Client: My target is a TetR family transcriptional regulator from Mycobacterium, with this sequence: MADLVAASGASIGSIYHHFGGKTELFLAMFEQMANAVDRRIEKTMREAGDGADPRRIFELHVRAYLAAMWENRRLARVLTSEDTPPGFEAARRGRMQAAFRHWMAVLELDRSVRGQLLRRVLVATIAESSLMVAECEDPDDVPAITDAAVEWIDRIIG

My starting design is a 66-residue minibinder: SDEATEKVKETAKEVLDDLKELFDSGELEDEILKADLTEFREHLEVVDFPEPEEYMKEVDEMLAEL

Modelled complex:
Amino acid sequence: MADLVAASGASIGSIYHHFGGKTELFLAMFEQMANAVDRRIEKTMREAGDGADPRRIFELHVRAYLAAMWENRRLARVLTSEDTPPGFEAARRGRMQAAFRHWMAVLELDRSVRGQLLRRVLVATIAESSLMVAECEDPDDVPAITDAAVEWIDRIIG
Amino acid sequence: SDEATEKVKETAKEVLDDLKELFDSGELEDEILKADLTEFREHLEVVDFPEPEEYMKEVDEMLAEL
Repeated sequence: MADLVAASGASIGSIYHHFGGKTELFLAMFEQMANAVDRRIEKTMREAGDGADPRRIFELHVRAYLAAMWENRRLARVLTSEDTPPGFEAARRGRMQAAFRHWMAVLELDRSVRGQLLRRVLVATIAESSLMVAECEDPDDVPAITDAAVEWIDRIIG
Repeated sequence: SDEATEKVKETAKEVLDDLKELFDSGELEDEILKADLTEFREHLEVVDFPEPEEYMKEVDEMLAEL
């Protein structure tokens, strides 16, 4: 932040220092959210036990992720708001897409252009579902969204 | 988990200290500082570490003087 202010010639006004601090706080909050997601996945996979097939393993990751988004919805809403620091939204989105792609690796989707498209569709489906879940007012909508997402993902994979 | 909680707390403390320095120095326009303090307070409401109210109290004290 100090380098940015010096390069701009602006007063070292606290705005630049403050935005640097806001960025660091948002990154720390994102790590807190990521840890919550990981804990929910670990719990879900432990409860499911050994031997689940690849489709079920992926389904359980999606269910756990959406559950974590609901459980931490106040934090999730802040992290996805329009008032995030510069560059944060792109970074958050990229890291979440990488996580989704890591989870779907168990499916061993082919590397053809069709498989590449399928991965993008699955990523988009999970991402959009999570945003809807975080914004739910009626808690009964959460399982409805989750079951639909899992059903559509399963049908899309074929 | 405990490390992520401590990291959020430490980062929030750093932001608070920076805002406090600006408040004490008077270098920043009051309306800008007030907006920054208000936004930071809103974020403190959603963080998950012990006793964020202590940080919120310091923010509120500064806001009351602006």

How does it sit on the target?

Consultant: The models give it no reliable placement, so there are no contacts to describe. Every structure and binding effect we discuss is a computational prediction rather than a measurement. Each mutant is compared with the parent, meaning the best design so far.

Client: Does V46->M, in the binder's second helix, improve binding?

Consultant: No, the prediction is a regression. Neither valine nor the longer methionine gives a dependable pose, so contacts cannot tell us why.

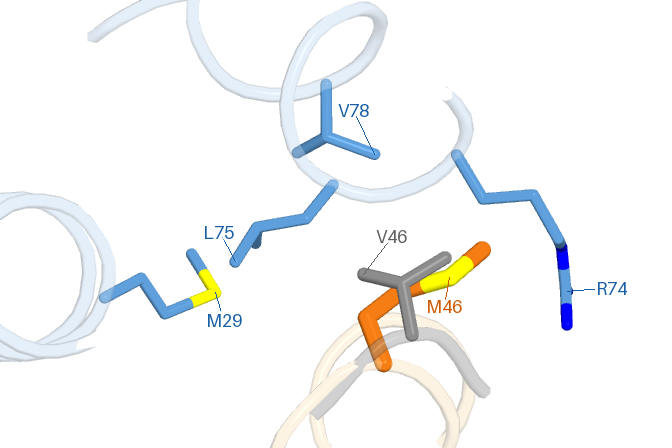
Binder mutation V46->M near target M29, R74, L75 and V78, with the old side chain gray, the new one orange and target residues blue. These views use one predicted model apiece and draw its polar contacts as dashes; the text goes by what most predictions agree on, which may be fewer bonds.

Client: Does a mutant with both D36->R and E39->R, in the same helix, bind more tightly than the parent?

Consultant: No, predicted binding is weaker. Two acids become long, positive side chains, but the binder still has no settled position, and neither mutation can be blamed alone.

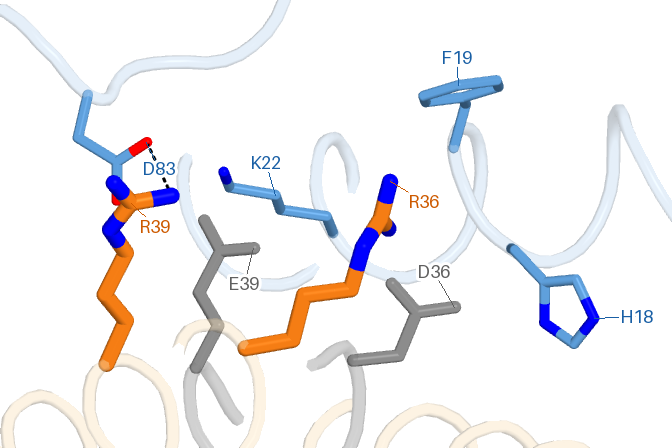
Binder mutations D36->R and E39->R near target H18, F19, K22 and D83.

Client: How would you characterise L22->A, in the first helix?

Consultant: Improved binding is predicted, and this mutant becomes the parent. A credible pose emerges, with binder A22 just grazing target I15. So light a contact explains little; removing leucine's bulk may instead let the binder settle against the target.

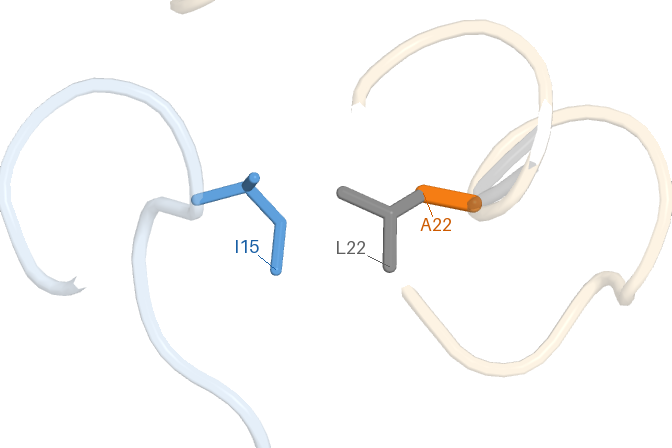
Binder mutation L22->A near target I15, with the old binder laid onto the new pose.

Client: In that pose, binder D36 packs against target S14 and Y16 and hydrogen-bonds to S14 and the backbone of I15 and Y16. Which binds more strongly, D36->K or the parent?

Consultant: The parent, according to the models. With lysine the pose becomes uncertain. Aspartate can accept hydrogen bonds from backbone NH groups where a target helix begins, and lysine's positive tip probably cannot stand in for it.

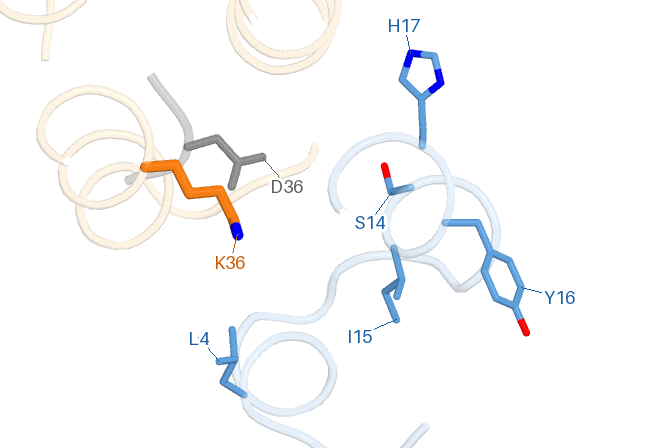
Binder mutation D36->K near target S14, I15, Y16 and H17.

Client: Binder T11, in the first helix, rests against target E24 and L25. My colleague thinks T11->H binds more poorly. Is that true?

Consultant: No, it is predicted to bind more strongly, and we keep it. Histidine packs on the same two residues, while binder E14 no longer lies close to target E24. Relief of that repulsion between acids may contribute.

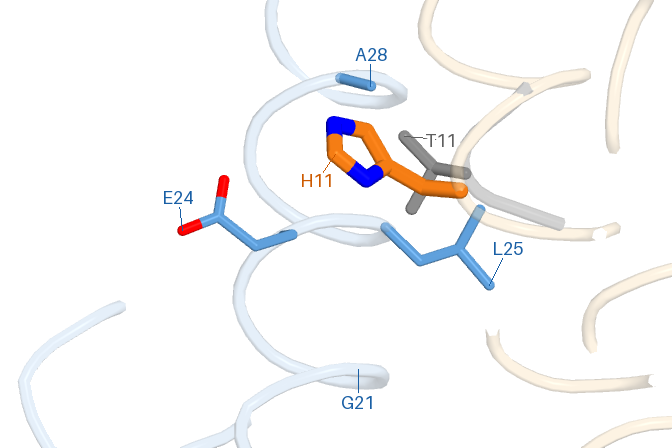
Binder mutation T11->H near target G21, E24, L25 and A28.

Client: Earlier in that helix, T5 hydrogen-bonds to target Q32. Which way does affinity move with T5->N?

Consultant: Upward in the predictions, so N5 joins the parent. Asparagine keeps the bond to Q32. Its amide might pair more comfortably with glutamine's, but the contacts alone do not explain the gain.

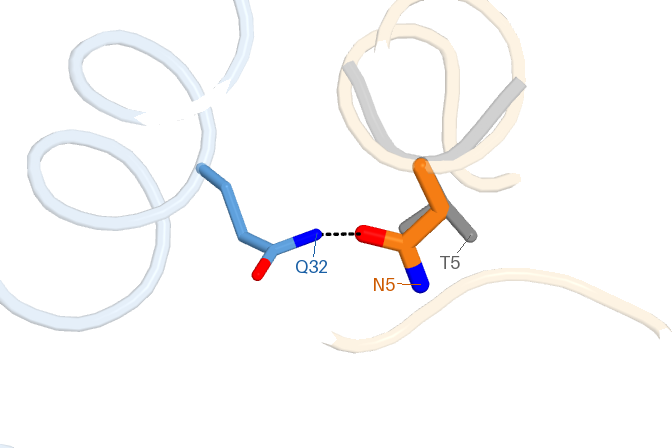
Binder mutation T5->N near target Q32.

Client: Take H11->V together with P52->K. Binder H11 packs on target E24 and L25, while P52, in the third helix, has no lasting target contact. Is the pair an improvement?

Consultant: Yes, a predicted improvement, and both carry forward. V11 keeps the same partners, and K52 makes no consistent contact either. Elsewhere, binder I32 gains packing on target S14, and binder A4 loses it on target E31. Valine plausibly suits the nonpolar L25, but the credit cannot be divided between the mutations.

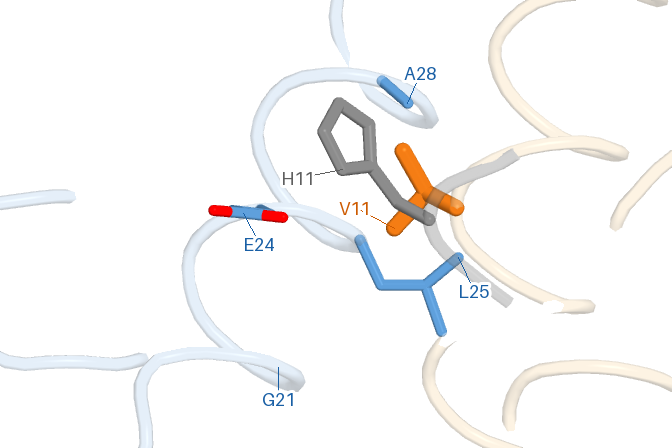
Binder mutation H11->V near target G21, E24, L25 and A28.

Client: Binder I32, in the second helix, lies against target G13 and S14. Does I32->T bind more tightly?

Consultant: No, predicted binding is essentially unchanged, and the parent stays. The smaller threonine only brushes those residues, while binder E39 gains packing on target K22. Either the changes offset each other or close packing here matters little.

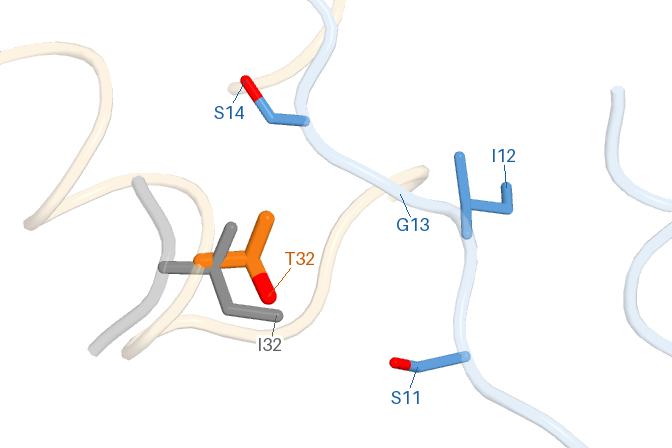
Binder mutation I32->T near target I12, G13 and S14.

Client: Back to D36 and its hydrogen bonds to target S14 and the I15 and Y16 backbone. How would you characterise D36->E?

Consultant: Severely impaired binding is predicted. Glutamate loses those bonds and merely skims target H18. Binder L28 and I32 also lose their packing on target I12 and S14, respectively. The charge is unchanged, so the extra methylene probably carries the carboxylate past its partners.

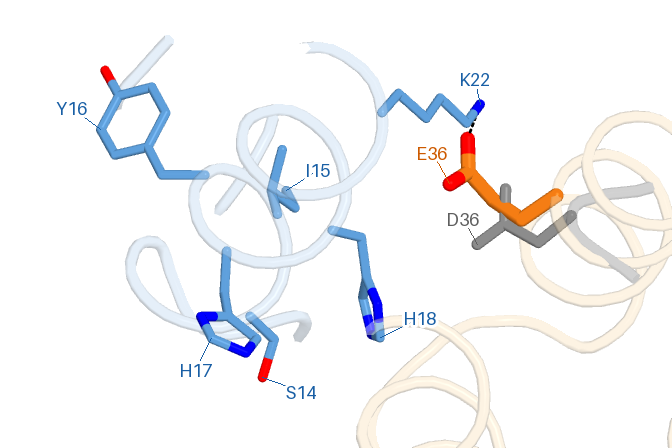
Binder mutation D36->E near target S14, I15, Y16 and H18.

Client: E27, in a binder loop, makes only glancing contact with target M1, A2 and I12. How does E27->F rank against the parent?

Consultant: The parent is predicted to bind more strongly. Phenylalanine does pack on target A2 and V5, but binder I32 loses its contact with target S14. Accommodating the ring may pull the neighbouring segment out of place.

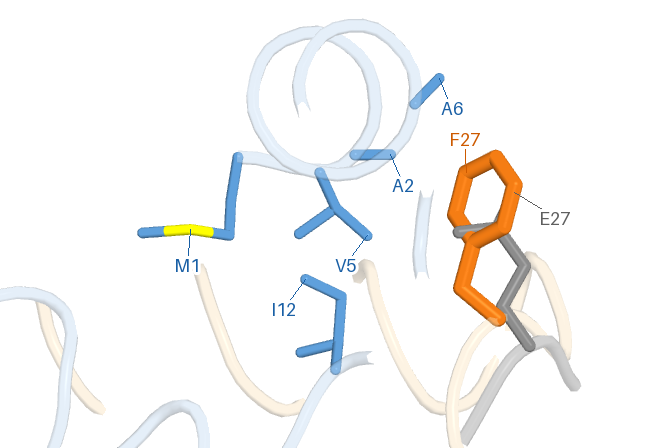
Binder mutation E27->F near target M1, A2, V5 and I12.

Client: Binder A4, in the first helix, lightly touches target E31, Q32 and N35. F40, in the second, packs on target Y16 and L25. Is my colleague right that A4->P with F40->M binds more poorly?

Consultant: Yes, by a wide margin in the predictions. P4 packs on E31 and N35, and M40 keeps phenylalanine's partners. The backbone of binder S1 even gains hydrogen bonds to target N35 and R39, and binder D2 forms a salt bridge with R39. Those gains do not explain the loss. Proline may distort the helix, or methionine may fit less well than a flat ring; this mutant cannot separate the two.

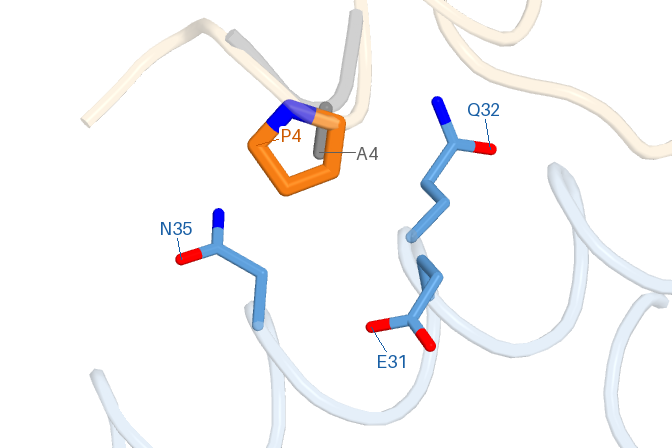
Binder mutation A4->P near target E31, Q32 and N35.

Client: Where does affinity go with I32->L plus D36->L? In the parent, I32 covers target G13 and S14, and D36 bonds to S14 and the backbone beyond it.

Consultant: Steeply downward in the models, with no trustworthy pose left. Leucine is close to aspartate in shape, but its side chain cannot hydrogen-bond. That fits the other D36 results, although I32->L may share the blame.

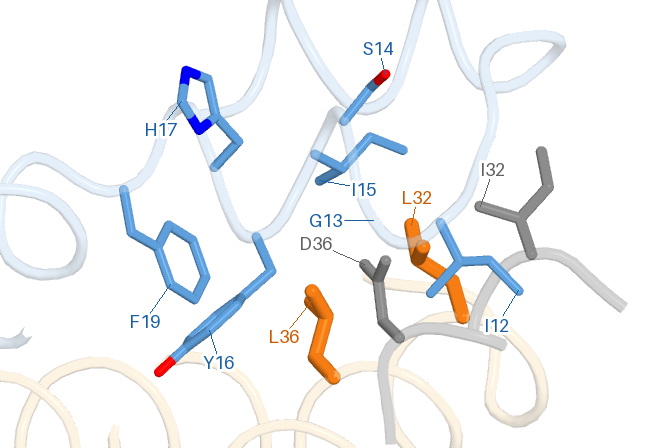
Binder mutations I32->L and D36->L near target G13, S14, I15 and Y16.

Client: V47, in the loop after the binder's second helix, packs on target M29. Is V47->Y an improvement?

Consultant: No, a large regression is predicted, and the binder loses its defined placement. Tyrosine is probably too bulky for the space that valine fills beside M29.

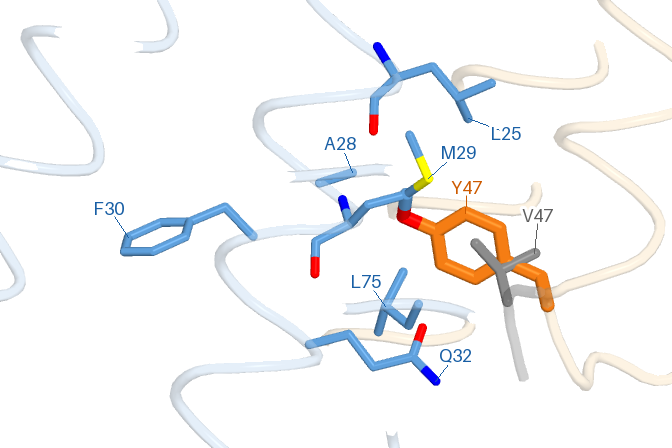
Binder mutation V47->Y near target L25, M29, Q32 and L75.

Client: Binder A12, in the first helix, only just reaches target L25. Does A12->T bind more tightly?

Consultant: No, computed binding is weaker. Threonine makes no more than the same faint contact. It branches close to the backbone and favors helices less than alanine does, so it may bring a cost without any return.

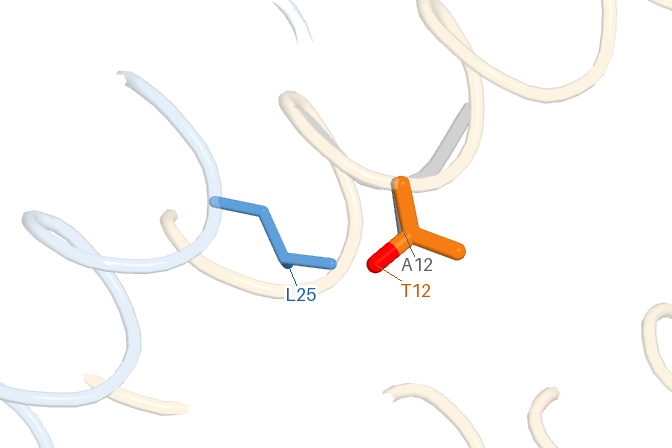
Binder mutation A12->T near target L25.

Client: Consider K7->V with E39->K. Binder K7, in the first helix, grazes target A28. Binder E39 packs on target Y16 and H17, hydrogen-bonds to H17 and forms a salt bridge with K22, though it lies near the acidic D83. What is the outcome?

Consultant: Binding is predicted to be badly impaired, and the pose is no longer dependable. Lysine at 39 would trade attraction to target K22 for repulsion, perhaps outweighing any benefit near D83. The effect of K7->V cannot be separated out.

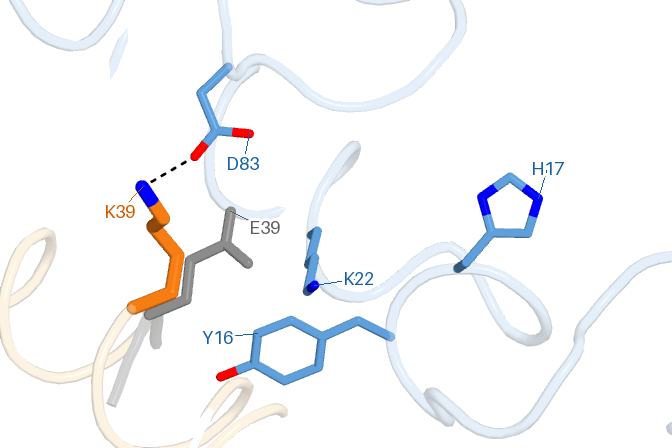
Binder mutation E39->K near target Y16, H17, K22 and D83.

Client: Returning to A12 and its faint contact with target L25, which is stronger, A12->I or the parent?

Consultant: The parent, by a large predicted margin. Isoleucine does pack on L25, and binder E39 gains packing on target K22. Still, both branched replacements at 12 lose, the larger by more, which suggests crowding or helix strain.

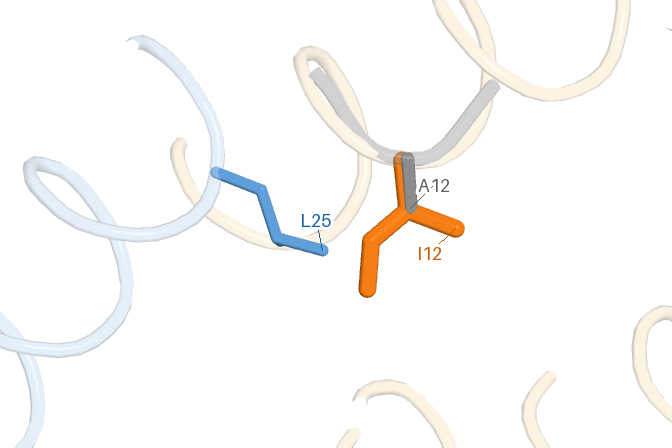
Binder mutation A12->I near target L25.

Client: Binder D48, in the loop with V47, hydrogen-bonds through its backbone to target Q32. My colleague expects D48->R to bind more poorly. What is your view?

Consultant: The predictions say it binds more strongly, making it the new parent. The backbone bond survives, and arginine adds a hydrogen bond to target N72. Its longer reach probably helps, and a positive charge may suit the nearby target E71 better, though no salt bridge appears.

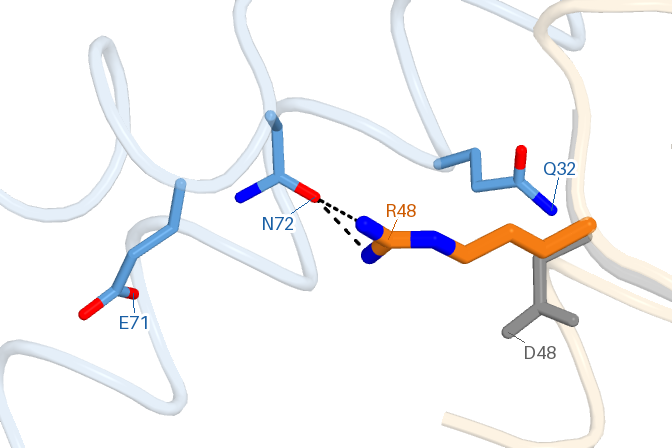
Binder mutation D48->R near target Q32, E71 and N72.

Client: In this parent, D36 still bonds to target S14 and the I15 and Y16 backbone. Which way does affinity move with D36->E now?

Consultant: Sharply downward again in the predictions. This time glutamate packs on and hydrogen-bonds to target H18 and forms a salt bridge with K22. Binder L19 and H43 gain packing on target H18 and M29, respectively. But aspartate's bonds are gone, binder V15 and E39 lose packing on target Y16, and binder L28 loses it on target I15. The new contacts apparently cannot replace the original anchor.

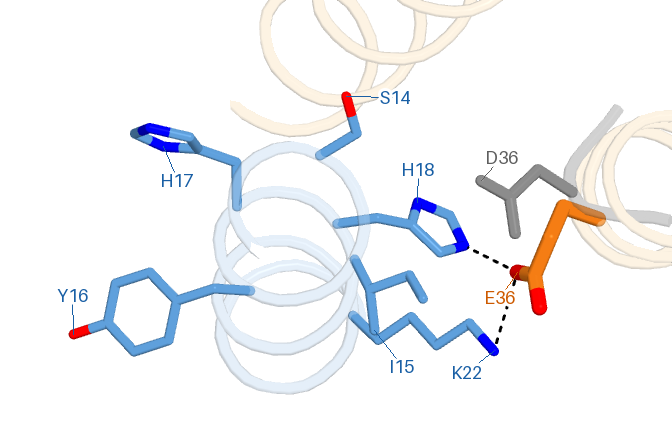
Binder mutation D36->E near target S14, Y16, H18 and K22.

Client: Which design is best overall?

Consultant: The one carrying T5->N, T11->V, L22->A, D48->R and P52->K. It has a confident modelled interface and is predicted to bind far better than the start. Its sequence is: SDEANEKVKEVAKEVLDDLKEAFDSGELEDEILKADLTEFREHLEVVRFPEKEEYMKEVDEMLAEL

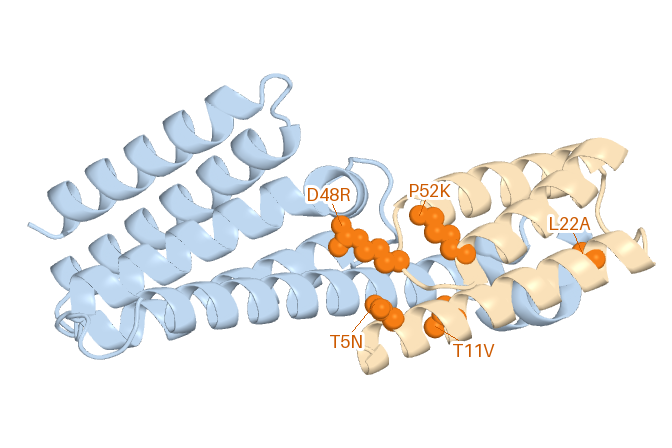
The whole final complex, with the target pale blue, the binder pale orange and the side chains that differ from the start as orange spheres.

Client: So what does this target want from a binder?

Consultant: Above all, the predictions favor aspartate at binder position 36, where a short acid meets target S14 and the backbone of I15 and Y16. Nearby, binder E39 pairs with target H17 and K22, F40 packs on target Y16 and L25, and H43 hydrogen-bonds to Y16. The changes tried at 39 and 40 come only in pairs, and H43 is untested, so those preferences are less certain.

Compact nonpolar side chains make much of the remaining modelled interface: binder V11 on target E24 and L25, V47 on target M29, and V46 on target R74, L75 and V78. At the edges, the predictions favor polar partners, with binder N5 bonding to target Q32 and R48 to target N72. They prefer alanine at binder positions 12 and 22, and tolerate threonine at 32.

They argue against lengthening the acid at 36 or reversing its charge, against branched residues at 12, and against the aromatic rings tried at 27 and 47. Extra contacts are no guarantee of better predicted binding, especially when they displace the bonds made by D36.